Designing a minibinder for a Pirellulaceae membrane protein

The target is a Pirellulaceae protein annotated as a signal peptide and transmembrane protein, possibly represented here by a single domain.

Target sequence: MSVTISIAPTSEDTWIIRNAVYRWLVARVADLHADQPDVVEQLTISGYCGGISLDRHLQESPELARRIADALRATIDHIRTHAGPLTDDSDAPWPELQPQVCTALDDLQLLLDRFAVVADP

Starting binder, 90 residues: MKKKEKIKLALKELLYQLEYLLKLAKNDPNPESYKENFLNKIKNAKKFLKEFGKISPDDDYIYDKLEKIYKKLKKIDPDYSKDEFIKDFF

Folding the sequences together gives this model.
Amino acid sequence: MSVTISIAPTSEDTWIIRNAVYRWLVARVADLHADQPDVVEQLTISGYCGGISLDRHLQESPELARRIADALRATIDHIRTHAGPLTDDSDAPWPELQPQVCTALDDLQLLLDRFAVVADP
Amino acid sequence: MKKKEKIKLALKELLYQLEYLLKLAKNDPNPESYKENFLNKIKNAKKFLKEFGKISPDDDYIYDKLEKIYKKLKKIDPDYSKDEFIKDFF
Repeated sequence: MSVTISIAPTSEDTWIIRNAVYRWLVARVADLHADQPDVVEQLTISGYCGGISLDRHLQESPELARRIADALRATIDHIRTHAGPLTDDSDAPWPELQPQVCTALDDLQLLLDRFAVVADP
Repeated sequence: MKKKEKIKLALKELLYQLEYLLKLAKNDPNPESYKENFLNKIKNAKKFLKEFGKISPDDDYIYDKLEKIYKKLKKIDPDYSKDEFIKDFF
């Protein structure tokens, strides 16, 4: 089962991941941004619905859309800065040590950097 | 967050996801995989929303979103009845 994060309705602007990795990432957001429960709730509910369309959220609630993207970016930066040594074993128990997850997080960071440019008021 | 507000957020996001998927399908030479993905998104959202119990019959926002989702479902599966969609959703 896959979950998407998108900044526009094209394949190039869509990040896709296994549901388990998405839930893990959202749990990390919850750990670091407990003061933003609306961001965490939106990410959680959106995951159950197949993903989050940040471009549509930008149209409806620009402040919330920016906060969601910023929380994700800060969380990825924290994970990537504080992770231990990477393993070649894709079955490692800690997602932040798996090369495939790290690549996906870096890809998401690039997507969210592009979103931040578009969302800048 | 109240249960009713969670339902509203979920239905809004589901509609965004289905609209997005239909846009991708229009530009893909292999559209059949989007049908399965479309139906799976509805199935998974229904599973999540069943935890919240009955839909209030007086909530116009919820019924408006369900109607819009049903219209997109009809494009994918023309034989799906409206009554079965509403009954199975919650």

The target's site combines a helical surface (Glu41, Gln42, Ile45, Ser46, Tyr48, Cys49), a stretch from Gly50 to Ser53, a polar patch (Arg56, His57, Glu60) and N-terminal residues including Pro9 and Thr10. The binder meets it mainly with helix 1, supported by helix 2.

All structures and binding changes here are computed, not measured. Replacements are made in the binder, always on the best design so far, called the parent.

1. Variant p.Leu9Lys, p.Gln17His, p.Leu24Arg alters helix 1, where Leu9 rests on target Ile45, Gln17 hydrogen-bonds to target Thr4, Gly51 and Ser53, and Leu24 meets target Thr10. Which binds more tightly, variant or parent? Prediction: The parent, by far. The variant has no reliable pose, so contacts cannot explain the loss.

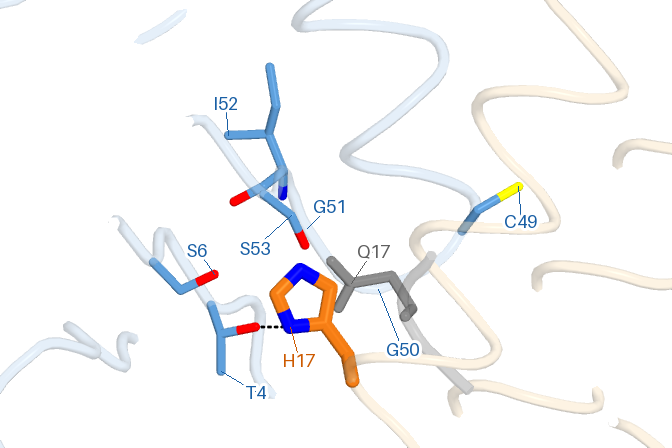
Replacement p.Gln17His near target Thr4, Gly51 and Ser53, with the old side chain gray, the new orange and target residues blue. Each close-up shows one of several predicted models, with close polar atoms joined by dashes; a bond that most other predictions lack is treated as absent in the text.

2. Variant p.Leu9Asn, p.Gln17Tyr, p.Asn44Phe changes the same Leu9 and Gln17, plus a helix 2 residue touching target Met1. Does it help, hurt or do neither? Prediction: It hurts greatly, and the parent stays. No dependable placement emerges, and the cause cannot be isolated.

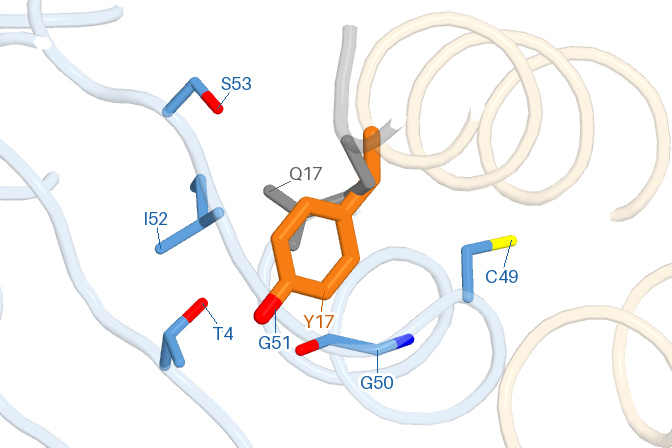
Replacement p.Gln17Tyr, overlaid on the parent's pose, near target Thr4, Gly50 and Ser53.

3. Binder Ala10 and Leu14 graze target Cys49, while Glu19 forms a salt bridge with target Arg56. Do p.Ala10Pro, p.Leu14Lys and p.Glu19Met make a weaker or stronger partner? Prediction: Much weaker, it appears. The binding position becomes uncertain. Proline may distort helix 1, and removing a hydrophobic side chain and an acid could add to the cost.

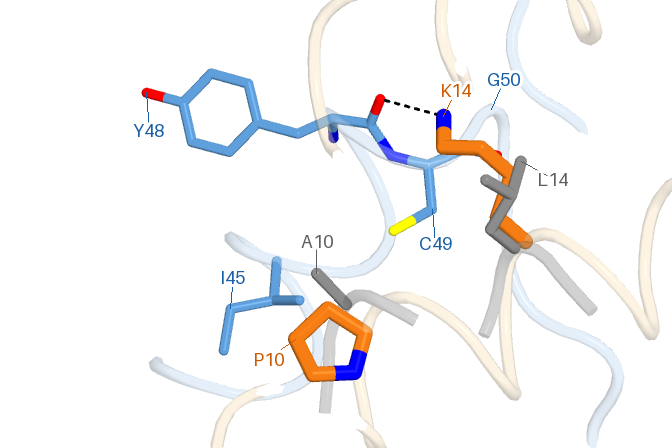
Replacements p.Leu14Lys and p.Ala10Pro near target Ile45 and Cys49.

4. Variant p.Leu9Arg, p.Gln17Tyr, p.Lys41Ala changes the leucine on target Ile45, the hydrogen-bonding glutamine, and a helix 2 lysine bonded to the backbone of target Gly50. How does it look for binding? Prediction: Promising; binding improves, and this becomes the parent. Arg9 keeps contact with target Ile45 and hydrogen-bonds to target Gln42. Tyr17 lies against target Cys49 and Gly50, while Ala41 just brushes target Tyr48. Arginine's long stem and polar tip may suit this mixed surface, though the three replacements share the credit.

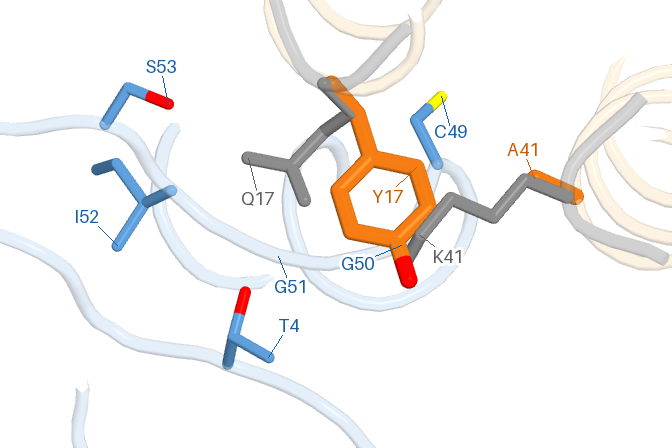
Replacements p.Gln17Tyr and p.Lys41Ala near target Cys49 and Gly50.

5. Binder Lys6 and Glu19 form salt bridges with target Glu41 and Arg56, respectively. Which binds more tightly, the parent or variant p.Lys6Arg, p.Glu19Gln? Prediction: The parent does. Arg6 preserves its bridge and touches target Ile45, but Gln19 offers target Arg56 only a hydrogen bond. The lost charge pairing is a plausible cause.

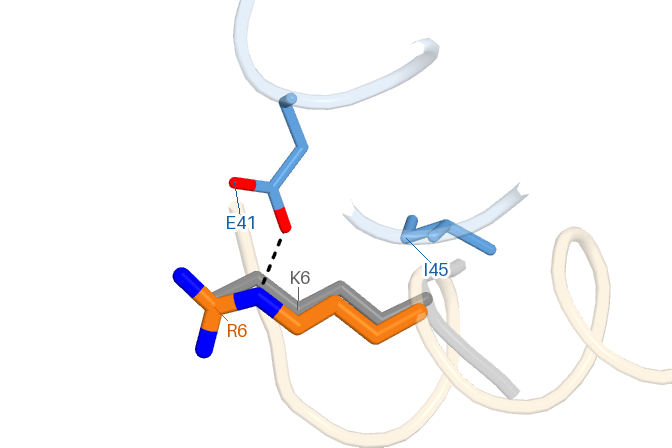
Replacement p.Lys6Arg near target Glu41 and Ile45.

6. Binder Leu24 touches target Thr10, and Phe48 in helix 2 leans on target Ile45 and Tyr48. Are p.Leu24Gln and p.Phe48Tyr together helpful, harmful or neutral? Prediction: Helpful, and both are carried forward. The new residues keep the same partners, so their contacts do not explain the gain. Elsewhere, binder Glu13 gains contact with target Gly51 and Ile52, suggesting a small shift in fit.

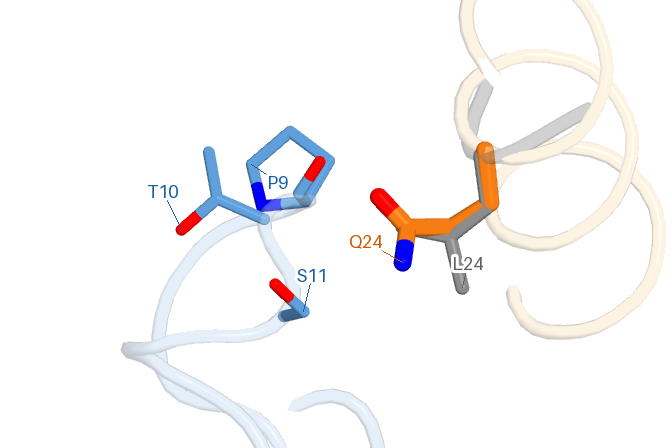
Replacement p.Leu24Gln near target Pro9, Thr10 and Ser11.

7. Binder Arg9 hydrogen-bonds to target Gln42, and binder Tyr48 covers target Ile45 and Tyr48. Is variant p.Arg9Glu, p.Tyr48Met a weaker or stronger partner? Prediction: Weaker, it appears. Glu9 keeps the hydrogen bond and pairs with target Arg56, but approaches the negative target Glu60. Met48 touches target Tyr48 and Cys49. Charge repulsion may contribute, as may both positions losing contact with target Ile45.

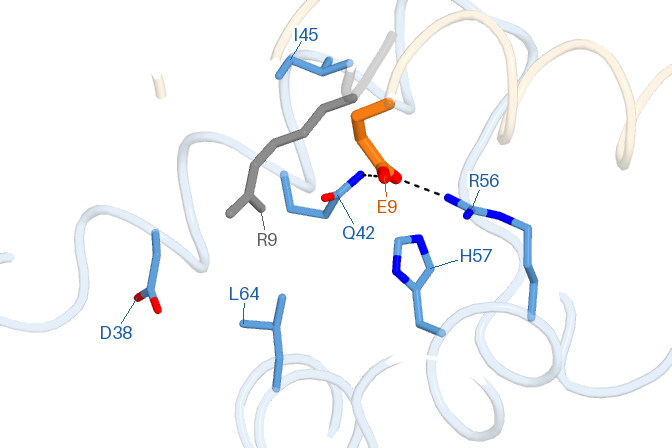
Replacement p.Arg9Glu near target Gln42, Ile45 and Arg56.

8. Binder Glu13 hydrogen-bonds to target Gln42, Ser46, His57 and the Ser53 backbone. Binder Gln24 touches target Thr10, and Asn40 in helix 2 has no steady partner. How do p.Glu13Asp, p.Gln24Met and p.Asn40Glu look for binding? Prediction: Promising; binding improves, giving a new parent. Asp13 keeps the bonds to target Gln42, Ser46 and His57, Met24 spans target Pro9 and Thr10, and Glu40 reaches target Met1. A shorter acid seems sufficient, and the added peripheral packing may help.

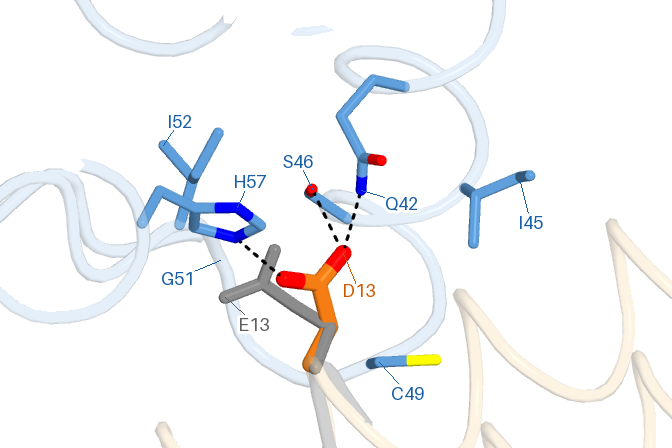
Replacement p.Glu13Asp near target Gln42, Ser46 and His57.

9. In helix 1, Tyr16 lies against target Arg56 and His57 and hydrogen-bonds to target Glu60. In helix 2, Glu40 meets target Met1 and Ala45 skims target Tyr48 and Cys49. Which binds more tightly, the parent or variant p.Tyr16Asp, p.Glu40Asp, p.Ala45Met? Prediction: The parent, by a wide margin. The variant cannot be placed reliably. Trading a ring for an acid near target Glu60 may be costly, and methionine may crowd the interface.

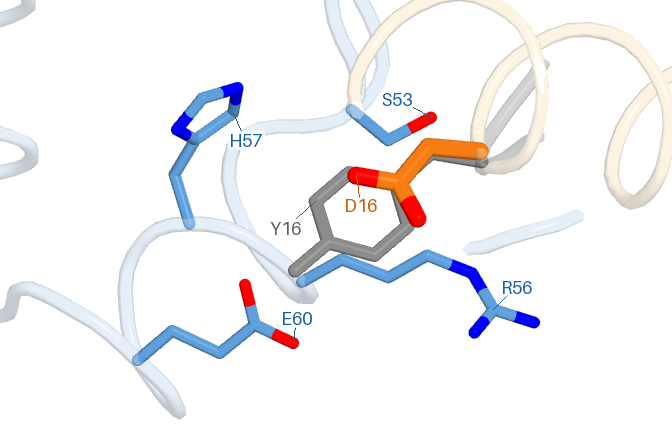
Replacement p.Tyr16Asp near target Arg56, His57 and Glu60.

10. Variant p.Leu14Phe, p.Glu19Ala changes the leucine grazing target Cys49 and the acid paired with target Arg56. Does it help, hurt or do neither? Prediction: It hurts badly. With no trustworthy pose, excess bulk and the missing salt bridge remain only possible explanations.

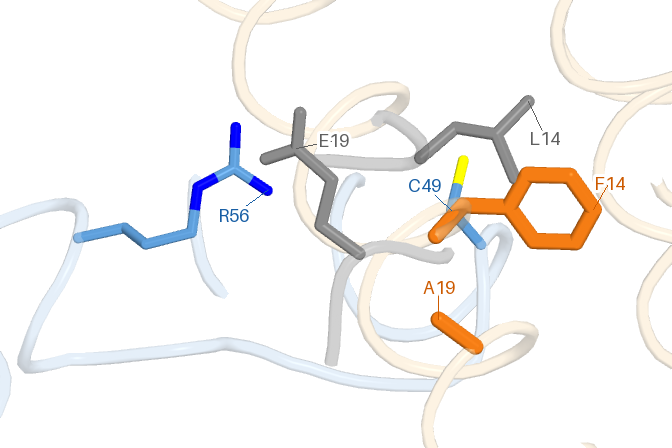
Replacements p.Leu14Phe and p.Glu19Ala near target Cys49 and Arg56.

11. Tyr20 in helix 1 contacts target Thr4, Ser6 and Pro9 and hydrogen-bonds to target Thr14. Binder Glu40 touches target Met1, and Tyr61 in helix 3 brushes target Glu60. Do p.Tyr20Thr, p.Glu40Ile and p.Tyr61Asn make a weaker or stronger partner? Prediction: Far weaker, it appears. Thr20 bonds to target Ser53 but retains only Pro9 of its former target partners. Ile40 still meets target Met1, and Asn61 makes no lasting contact. Losing the broad ring at position 20 probably matters.

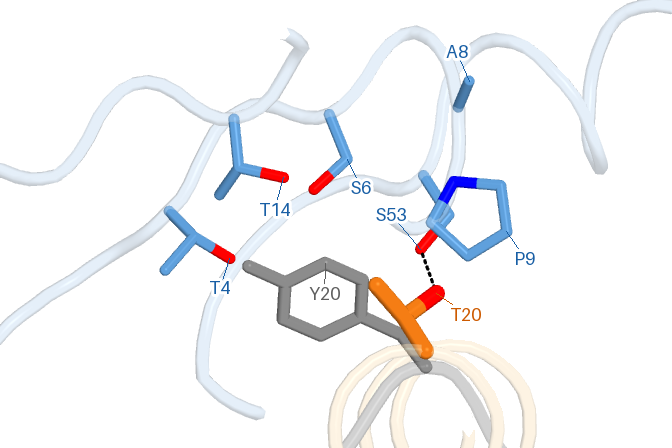
Replacement p.Tyr20Thr near target Thr4, Ser6, Pro9 and Thr14.

12. Binder Tyr17 rests on target Gly50 and Glu40 on target Met1, while Lys71 in helix 3 has no steady partner. How do p.Tyr17Gln, p.Glu40Asn and p.Lys71Glu look for binding? Prediction: Poor; binding deteriorates sharply. Gln17 hydrogen-bonds to target Thr4, Ser53 and the Gly50 backbone, Asn40 still touches target Met1, and Glu71 stays unengaged. The new bonds may not compensate for losing a ring over glycine's exposed backbone.

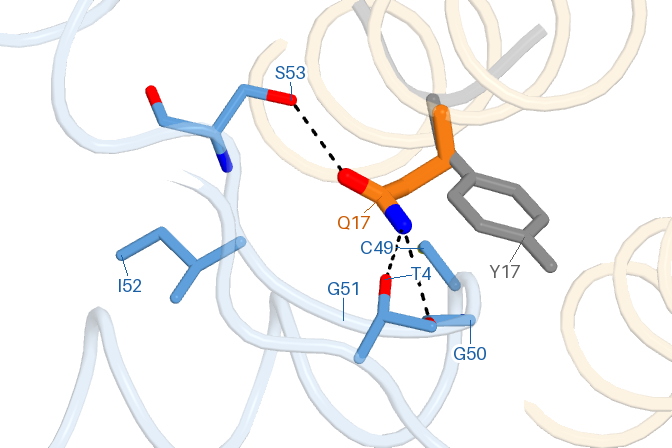
Replacement p.Tyr17Gln near target Thr4, Gly50 and Ser53.

13. Variant p.Ala10Val, p.Tyr16His, p.Lys71Glu changes the alanine skimming target Ile45 and Cys49, the ring at the target's polar patch, and the unengaged lysine. Which binds more tightly, variant or parent? Prediction: The variant, which becomes the parent. Val10 settles against target Cys49, as do binder Asp13, Leu14 and Ala41. His16 keeps tyrosine's partners and adds target Ser53. Snugger packing is a likely reason, since Glu71 makes no steady contact.

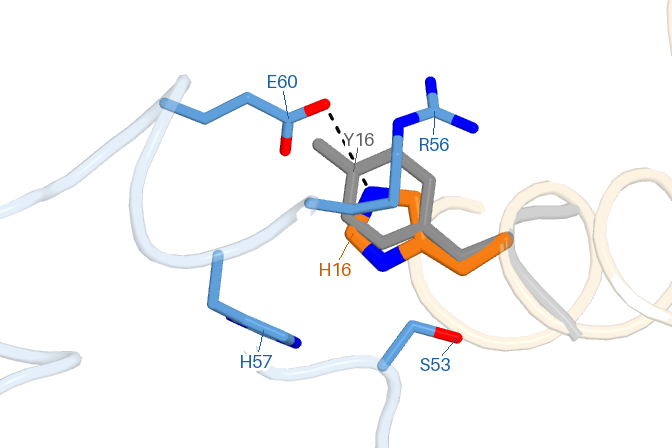
Replacement p.Tyr16His near target Ser53, Arg56, His57 and Glu60.

14. Binder Lys6 pairs with target Glu41, and Tyr17 covers target Gly50. Are p.Lys6His and p.Tyr17Phe together helpful, harmful or neutral? Prediction: About neutral, so the parent stays. Phe17 still covers target Gly50, while His6 only grazes target Glu41 and Ile45. The hydroxyl and this salt bridge seem dispensable, unless opposing effects cancel.

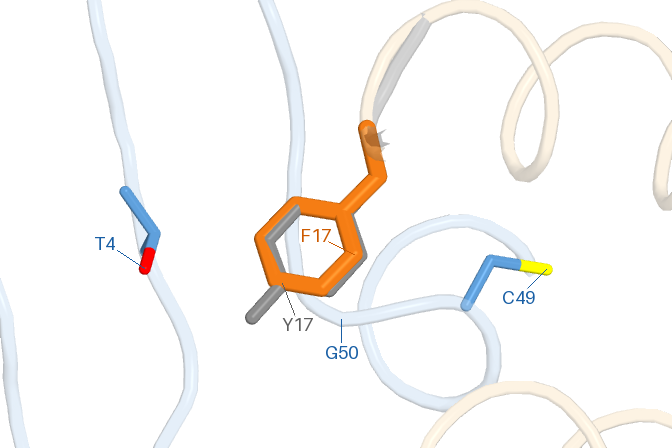
Replacement p.Tyr17Phe near target Thr4, Cys49 and Gly50.

15. Binder Val10 and Leu14 touch target Cys49, and Glu19 pairs with target Arg56. Is variant p.Val10Leu, p.Leu14Phe, p.Glu19Pro a weaker or stronger partner? Prediction: Much weaker, it appears. No convincing pose emerges. The larger side chains may crowd target Cys49, while proline removes the charge and may bend helix 1.

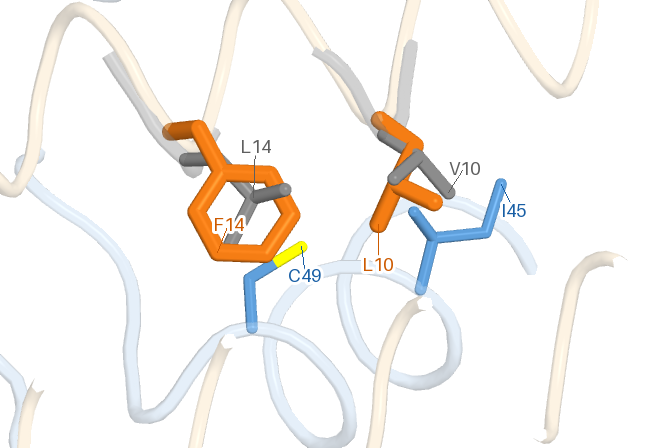
Replacements p.Val10Leu and p.Leu14Phe near target Ile45 and Cys49.

16. In helix 1, Lys12 forms a salt bridge with target Glu60, and Asp13 bonds to target Gln42, Ser46 and His57. Binder Asn44 touches target Met1 and Tyr48. How do p.Lys12His, p.Asp13Asn and p.Asn44Val look for binding? Prediction: Poor; binding falls steeply. His12 offers a hydrogen bond in place of the bridge, Asn13 loses the bonds to target Ser46 and His57, and Val44 scarcely reaches target Tyr48. The eroded polar network is the likely cause.

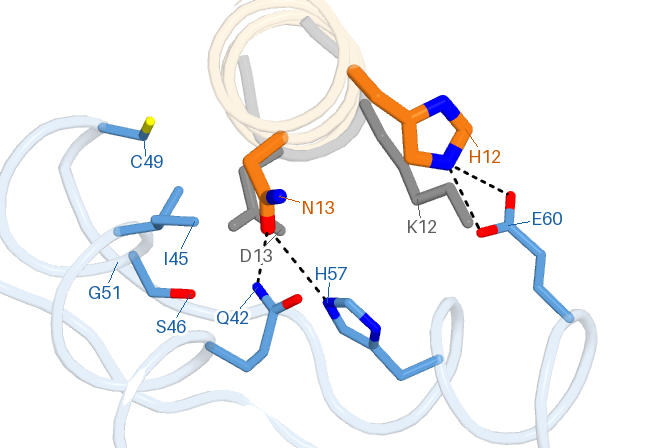
Replacements p.Asp13Asn and p.Lys12His near target Gln42, Ser46, His57 and Glu60.

The best design is variant 13, predicted to bind far better than the start. It carries p.Leu9Arg, p.Ala10Val, p.Glu13Asp, p.Tyr16His, p.Gln17Tyr, p.Leu24Met, p.Asn40Glu, p.Lys41Ala, p.Phe48Tyr and p.Lys71Glu.

Final sequence: MKKKEKIKRVLKDLLHYLEYLLKMAKNDPNPESYKENFLEAIKNAKKYLKEFGKISPDDDYIYDKLEKIYEKLKKIDPDYSKDEFIKDFF

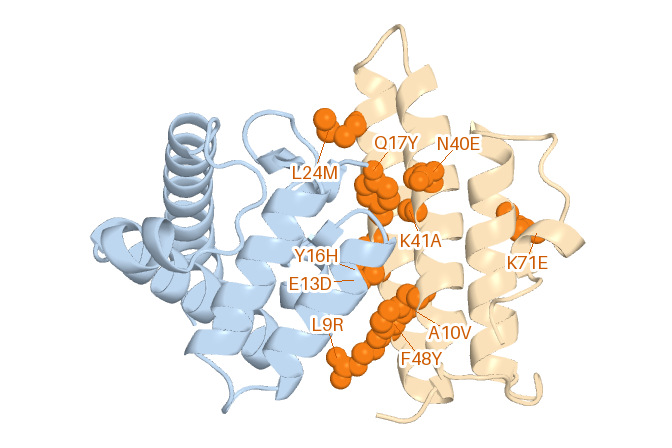
The final complex, with the target pale blue, the binder pale orange and side chains that differ from the start as orange spheres.

Because replacements always came in groups, preferences at single positions are inferences. Along helix 1, the predictions favor an acid at 13 for target Gln42, Ser46 and His57, glutamate at 19 for target Arg56, lysine at 12 for target Glu60, and arginine at 9 across target Gln42 and Ile45. They favor rings at 16 against the polar patch, at 17 over target Gly50, at 20 beside target Pro9, and at 48 on target Ile45 and Tyr48. Around target Cys49, they favor modest nonpolar side chains such as binder Val10, Leu14 and Ala41. They argue against proline in helix 1, extra bulk near target Cys49, neutralizing the acids at 13 or 19, and trading the interface rings for small polar side chains.